The target is an Actinomycetes 2-succinyl-6-hydroxy-2,4-cyclohexadiene-1-carboxylate synthase: METTATDGVRIAYETAGRGGIPLVLLHGFFGDRTTWRSAGYVDALTDFRLVLVDARGHGGSDAPHDPAAYRIERQAEDVVAVMDALGVQRAAVWGASMGGIVALHLMARHPARLLGVVAGAAHAEAVSDRASAEEEAAILRTQGVGPFVTGLERQGPLPGWMRTAMERADPHALAALTLALDERDGVLGALAATVVPSLFLAGSRDAALPAIRRSVAGTPGARLRELAGCGHFETFARADLAVPVVRPFLETWTAHR

The starting design is a 63-residue minibinder: FFVKRYSELSDEEIEAMDRFIEEYGEYFAMVYEDILNEGPYDENPILYLLVQEYRKTKFILRI

Predicted structure:
Amino acid sequence: METTATDGVRIAYETAGRGGIPLVLLHGFFGDRTTWRSAGYVDALTDFRLVLVDARGHGGSDAPHDPAAYRIERQAEDVVAVMDALGVQRAAVWGASMGGIVALHLMARHPARLLGVVAGAAHAEAVSDRASAEEEAAILRTQGVGPFVTGLERQGPLPGWMRTAMERADPHALAALTLALDERDGVLGALAATVVPSLFLAGSRDAALPAIRRSVAGTPGARLRELAGCGHFETFARADLAVPVVRPFLETWTAHR
Amino acid sequence: FFVKRYSELSDEEIEAMDRFIEEYGEYFAMVYEDILNEGPYDENPILYLLVQEYRKTKFILRI
């Protein structure tokens, strides 16, 4: 299934599960909608109306190469466009890493469309280092994803499904996305007044944990669940650890439908 | 990720790295202990591994 954003970018998505409250699943930087299924989330969440979204630049979505196409606000609008195409007025949104950043920007810009947000391994701060972003983008443009696969695998092999998703990526789209993510505004200020319930997940070994903790502290009603022994990617890859922690939060709306 | 040696960092990069390590001190303390427990180092690899981890954490915070 596809919808078209206002800038002409086609956004691919699919539905899964047996009905219930709408739950939008947003993948990370190297993923696509299939990584939720491969990691075991879809099988664990069949009691929801799942909406699996390919972010622009990923999976079956169009992949423009202009960094201006990847402003975080556009990515939040893409999620709203998918919800509109499905007739979904309000949904819970669970985002992993980059998808979690998009979910936090949805809280800031489209709070009326949200039941609640699960921010997996994601923070609300602005983080900019233009020199490193340009270096990473140049590596993607000239060498593809291979150096990143090699670098991540120095600590042990990636799951086969994750490696496959990385290798399917359009590296020129990822380069554009890297530059746009570097330029993004933080939303801590906007979230200080939020009424949208949120749950943050963080691995205890995730480099992002300090930024995640600060984001939770600045967001009214936010809760934090730390996953012991998990790094940044393991927080997503270990659905057996993440789902039991998140499910009680999501069931707030299952009971009150 | 590209491997970059400490000696290849500009003064600006060193200052930025020092501020970052201060801000993320609990994380770097944890990682440092893991590095020291991985086995013998025949050279001074700690600065090398520190630069690698710093660059990895900047990437992770962006995405």

The target's site mixes helices and loops, with nonpolar residues such as F29, F30, F148 and F233 alongside acidic D129, E135, E136 and D182 and basic R184, R205 and R214. All structures and binding effects here are computational predictions, not measurements. Each mutant carries mutations in the binder and is built from, and compared with, the best design so far: the incumbent.

## Mutant 1: M30D

Q: M30, in the binder's second helix, rests against target R205. What is the expected binding outcome of M30D?

A: Probably little change, so the starting design remains the incumbent. Although aspartate could pair with arginine, D30 finds no lasting partner. Binder D34 loses its salt bridge to target R205, while binder Y54 gains a hydrogen bond to target D129, which may compensate.

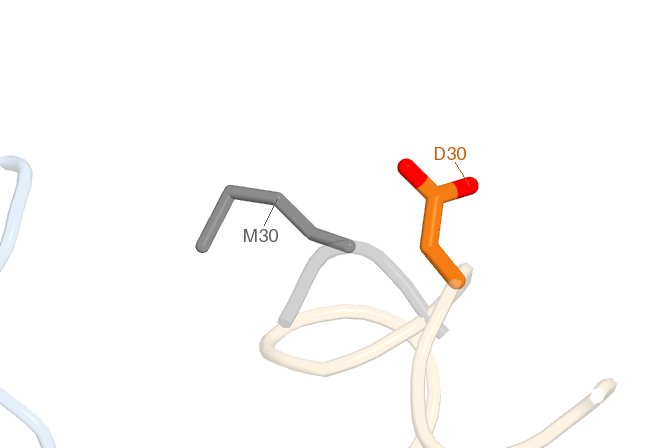
M30D, with the old side chain (gray) overlaid on the new (orange); target residues, blue in close-ups, are too distant to appear. These views use one predicted model apiece and draw its polar contacts as dashes; only those that persist from model to model count as bonds in the text.

## Mutant 2: F59D

Q: F59, in the binder's third helix, nestles among target F29, F30, E136 and F148. Does F59D leave predicted binding unchanged?

A: No, predicted binding falls sharply, and the mutant cannot be placed reliably on the target. A carboxylate probably suits neither the three aromatic rings nor the negative charge of E136.

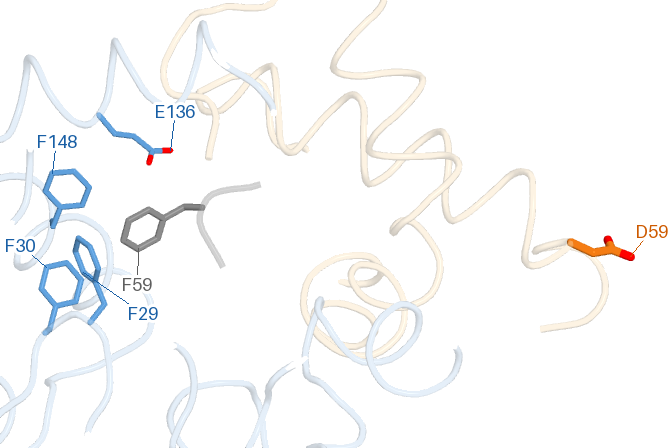
F59D overlaid on the earlier pose, with target F29, F30, E136 and F148.

## Mutant 3: F59L and I60V

Q: Binder F59 sits in that aromatic cluster, and neighboring I60 touches target H232 and F233. Statement: F59L with I60V would impair recognition of the target. True?

A: True, recognition is predicted to suffer greatly, with no dependable bound arrangement. Both replacements are nonpolar but smaller, suggesting that size and shape matter here, though neither can be blamed individually.

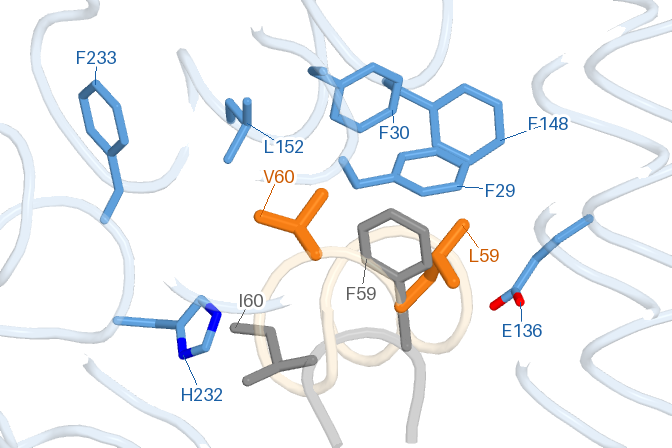
F59L and I60V, with target residues including F29, F30, F148, H232 and F233.

## Mutant 4: K58M and I60K

Q: In the third helix, binder K58 forms a salt bridge with target D129, while binder I60 meets target H232 and F233. What is the expected outcome of K58M with I60K?

A: Probably diminished binding, with a pose too uncertain to interpret. Methionine cannot keep the salt bridge, and lysine brings charge to a largely nonpolar contact; either could be costly.

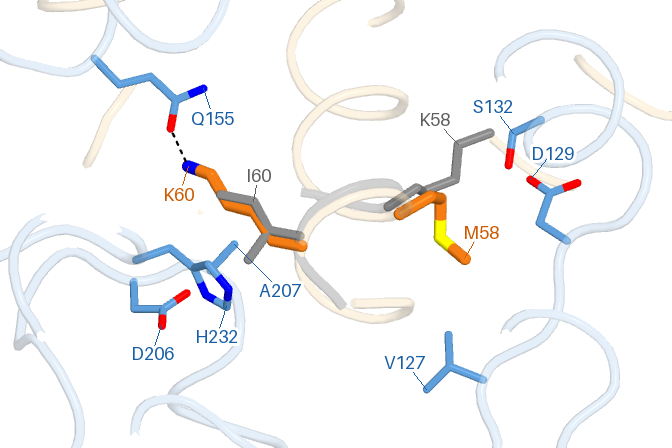
K58M and I60K, with target residues including D129, D206, A207 and H232.

## Mutant 5: E23D and R62E

Q: E23, in the binder's first helix, pairs with target R214. R62, in the third, forms salt bridges with target E136 and D182 and hydrogen bonds with D129, S132 and R184. Does E23D with R62E leave binding unchanged?

A: No, computed binding goes down, and no trustworthy pose emerges. Reversing a charge between two target acids is the likelier cause, but shortening binder E23 may contribute.

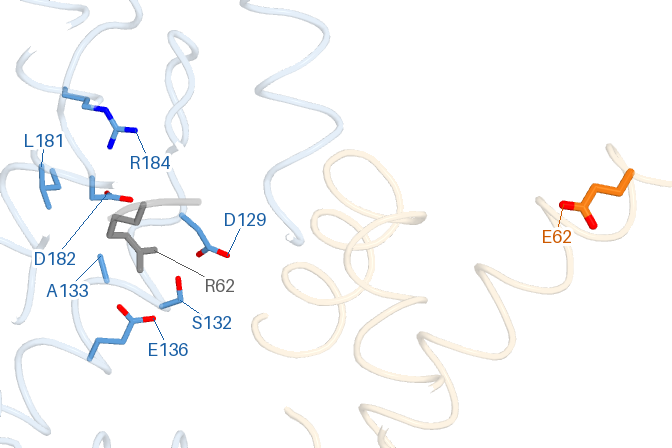
R62E overlaid on the earlier pose, with target residues including S132, E136, D182 and R184.

## Mutant 6: M30W

Q: Binder M30 still lies against target R205. Statement: M30W would impair recognition. True?

A: Not true; predicted recognition stays about steady, and the incumbent is kept. W30 makes no persistent contact, suggesting that methionine's contact is dispensable in this background.

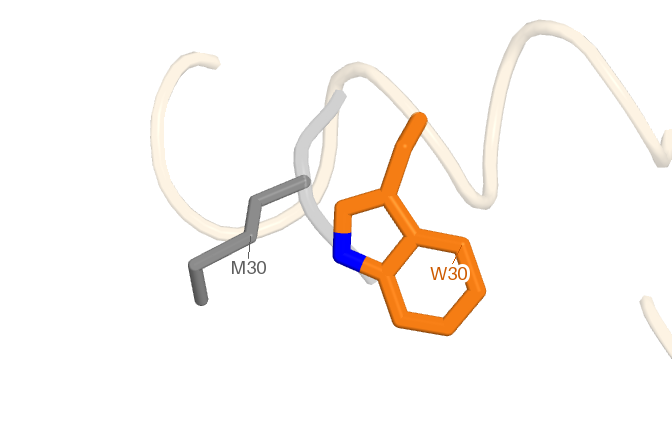
M30W, with the old binder overlaid on the new pose and no target residue near enough to draw.

## Mutant 7: N44E and T57V

Q: In the binder's third helix, N44 has no regular contact with the target, and T57 touches target A207. What is the expected outcome of N44E with T57V?

A: Much improved binding is predicted, and both mutations enter the new incumbent. V57 still touches target A207, and E44 has no stable target partner, so the contacts do not explain the gain.

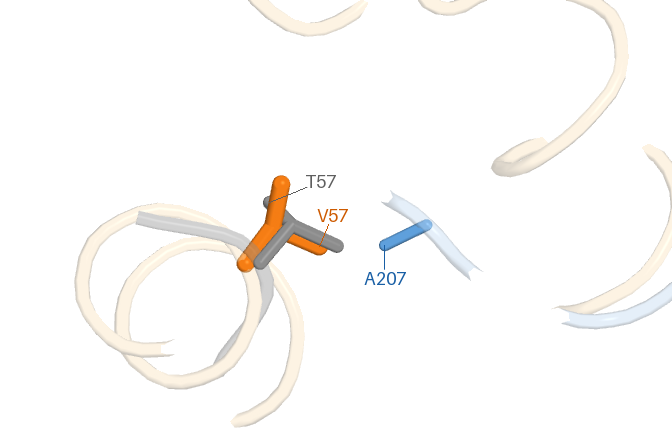
T57V beside target A207.

## Mutant 8: F2I and K56V

Q: In this incumbent, F2 in the N-terminal loop grazes target E135 and P147, and K56 in the third helix hydrogen-bonds to target Q155. Does F2I with K56V leave binding unchanged?

A: Yes, modelled binding is essentially unchanged, and neither mutation is carried forward. I2 brushes target E135, I139 and Q143, while V56 loses the hydrogen bond. The two effects may be small or may cancel.

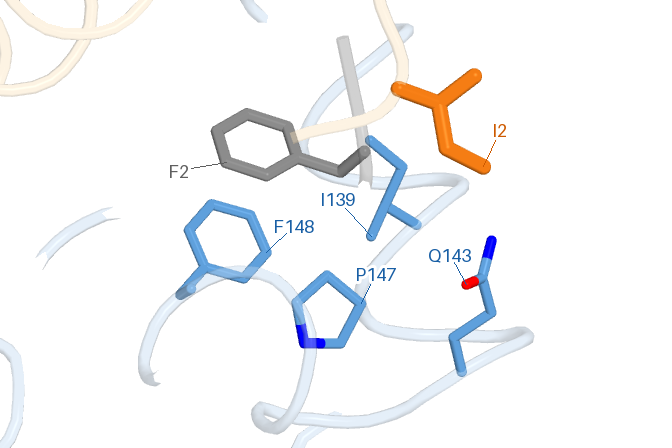
F2I, with target I139, Q143, P147 and F148.

## Mutant 9: R62F

Q: Binder R62 bridges target E136 and D182 while lying along A133, T178 and L181. Statement: R62F would impair recognition. True?

A: True, a severe loss is predicted, and the binder's placement becomes uncertain. Phenylalanine offers bulk without charge or side-chain hydrogen bonds, so this pocket probably depends on arginine's polar end.

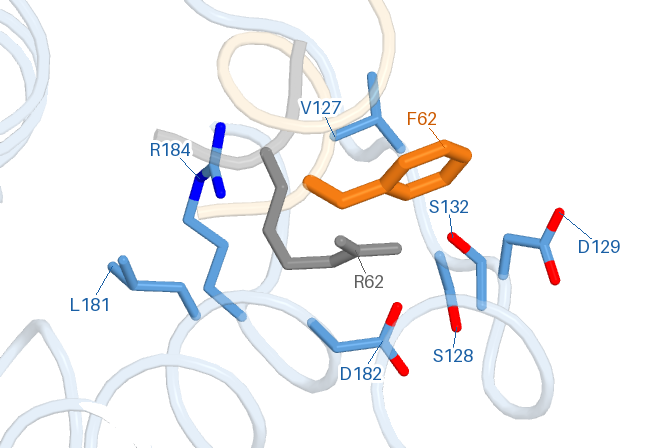
R62F overlaid on the earlier pose, with target residues including D129, S132, L181 and D182.

## Mutant 10: V57T

Q: Binder V57 leans on target A207. What is the expected outcome of V57T, which restores the starting residue?

A: Probably improved binding, making this the incumbent. T57 keeps the A207 contact, and binder I60 gains one with target F233. Threonine's hydroxyl may suit these surroundings better than valine's methyl. The design now differs from the start only by N44E, which therefore earns credit for the earlier gain.

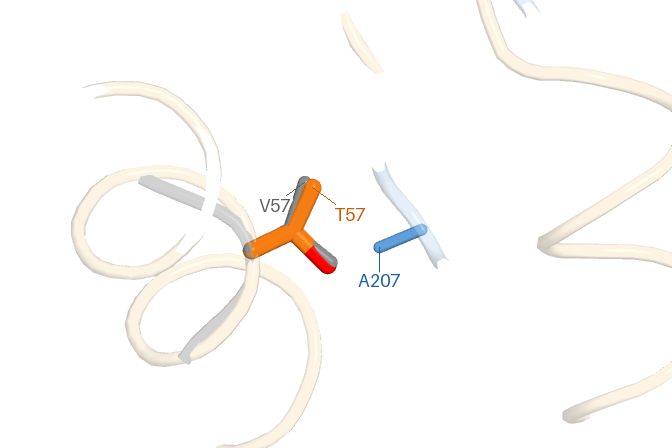
V57T beside target A207.

## Mutant 11: L61K

Q: L61, in the binder's third helix, fits against target V127 and A208, and its backbone hydrogen-bonds to target H123 and R184. Does L61K leave binding unchanged?

A: No, predicted binding drops steeply. K61 retains only the backbone bond to H123, and a new contact between binder I63 and target F233 does not make up the difference. The nonpolar patch probably accommodates a charged side chain poorly.

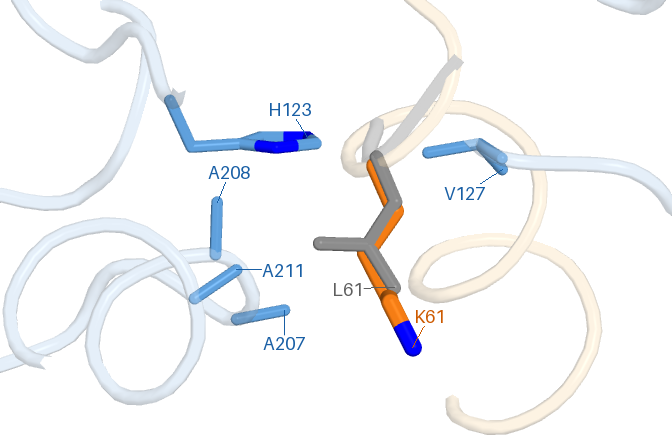
L61K, with target H123, V127, A207, A208 and A211.

## Mutant 12: M30D

Q: With N44E in place, binder M30 again contacts target R205. Statement: M30D would impair recognition in this background. True?

A: True, recognition is predicted to weaken. D30 gives up the R205 contact, and this time no new bond appears elsewhere. That may be why a previously neutral mutation now carries a cost.

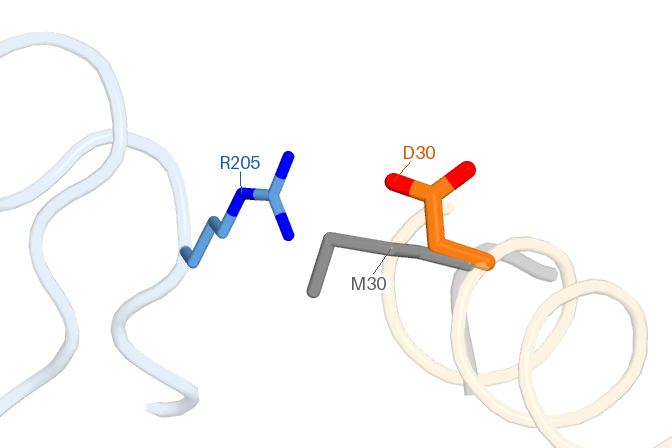
M30D beside target R205.

## Mutant 13: F2I and R55Y

Q: Binder F2 now rests on target E136 and I139, and R55, in the binder's third helix, forms a salt bridge with target E135. What is the expected outcome of F2I with R55Y?

A: Probably improved binding, and both mutations join the incumbent. I2 settles against target S132, E135, E136 and I139, while Y55 only skims E136. Binder K4 takes over the E135 salt bridge, and binder F1 gains a backbone hydrogen bond with target P147 and contact with L152. Binder E23, Y24 and E26 lose polar links to target R213 or R214. A better-seated N-terminal loop may outweigh those losses, though neither mutation is tested alone.

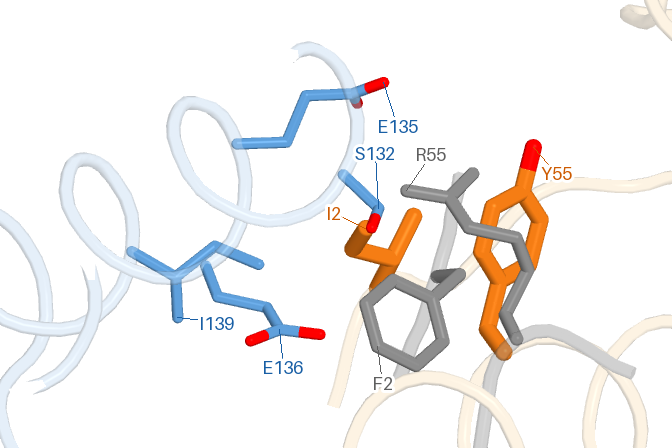
F2I and R55Y, with target S132, E135, E136 and I139.

## Mutant 14: F1V and M30A

Q: F1, at the binder's N-terminus, covers target F148, G151 and L152 and shares a backbone hydrogen bond with P147. Binder M30 touches target R205. Does F1V with M30A leave binding unchanged?

A: No, computed binding declines. V1 reaches only F148 and loses the hydrogen bond, while A30 no longer engages R205. Reduced packing at either position could be responsible.

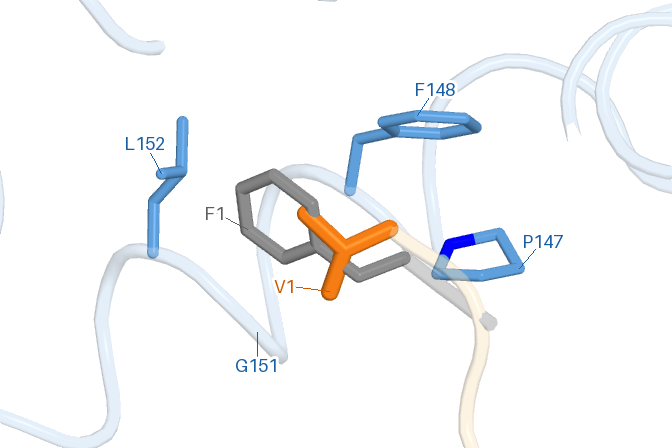
F1V, with target P147, F148, G151 and L152.

## Mutant 15: V3D

Q: V3, in the binder's N-terminal loop, makes no sustained contact with the target. Statement: V3D would impair recognition. True?

A: Not true; predicted recognition holds roughly steady, and the incumbent stays. D3 just reaches target R154, probably too loosely for their opposite charges to matter.

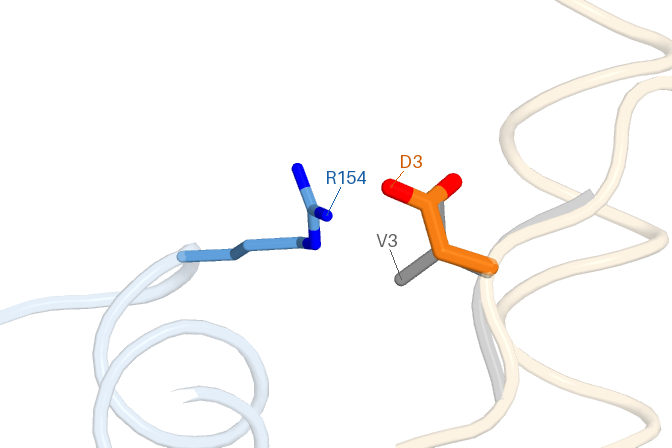
V3D beside target R154.

## What the target wants

The best design carries F2I, N44E and R55Y and is predicted to bind far better than the start, with a confidently modelled interface.

Its sequence is: FIVKRYSELSDEEIEAMDRFIEEYGEYFAMVYEDILNEGPYDEEPILYLLVQEYYKTKFILRI

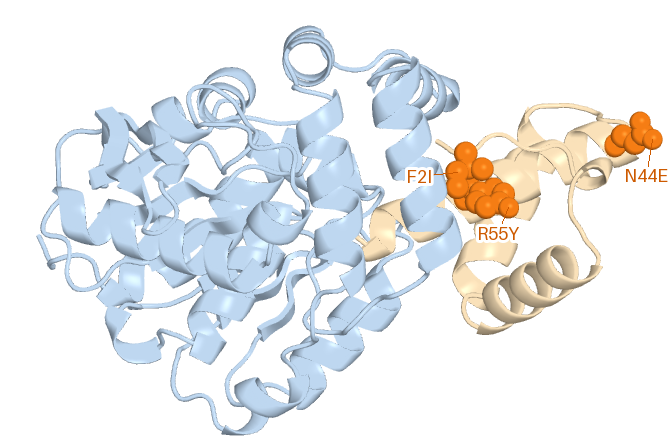
The final complex, with the target pale blue, the binder pale orange and side chains that differ from the start as orange spheres.

The predictions favor an interface anchored by the binder's C-terminal stretch: aromatic F59 against target F29, F30 and F148; nonpolar L61 against target V127 and A208; and positive R62 between target E136 and D182. Binder K58, paired with target D129, and binder I60, against target H232 and F233, also seem worth keeping, although they change only in double mutants. Binder I63 adds backbone hydrogen bonds to target S97 and M98 but is untested.

At the binder's other end, the predictions favor large, nonpolar F1 and I2 combined with Y55, again on evidence from paired mutations. They prefer threonine to valine at binder position 57, and glutamate to asparagine at 44 despite its lack of steady contact. Position 3 tolerates aspartate, while methionine is the safer choice at 30, where tolerance depends on the background.

The changes to avoid are those predicted to disrupt the anchor: putting charge at binder positions 59 or 61, and possibly 60, shrinking F59 and I60 together, or replacing R62 with an acidic or nonpolar side chain.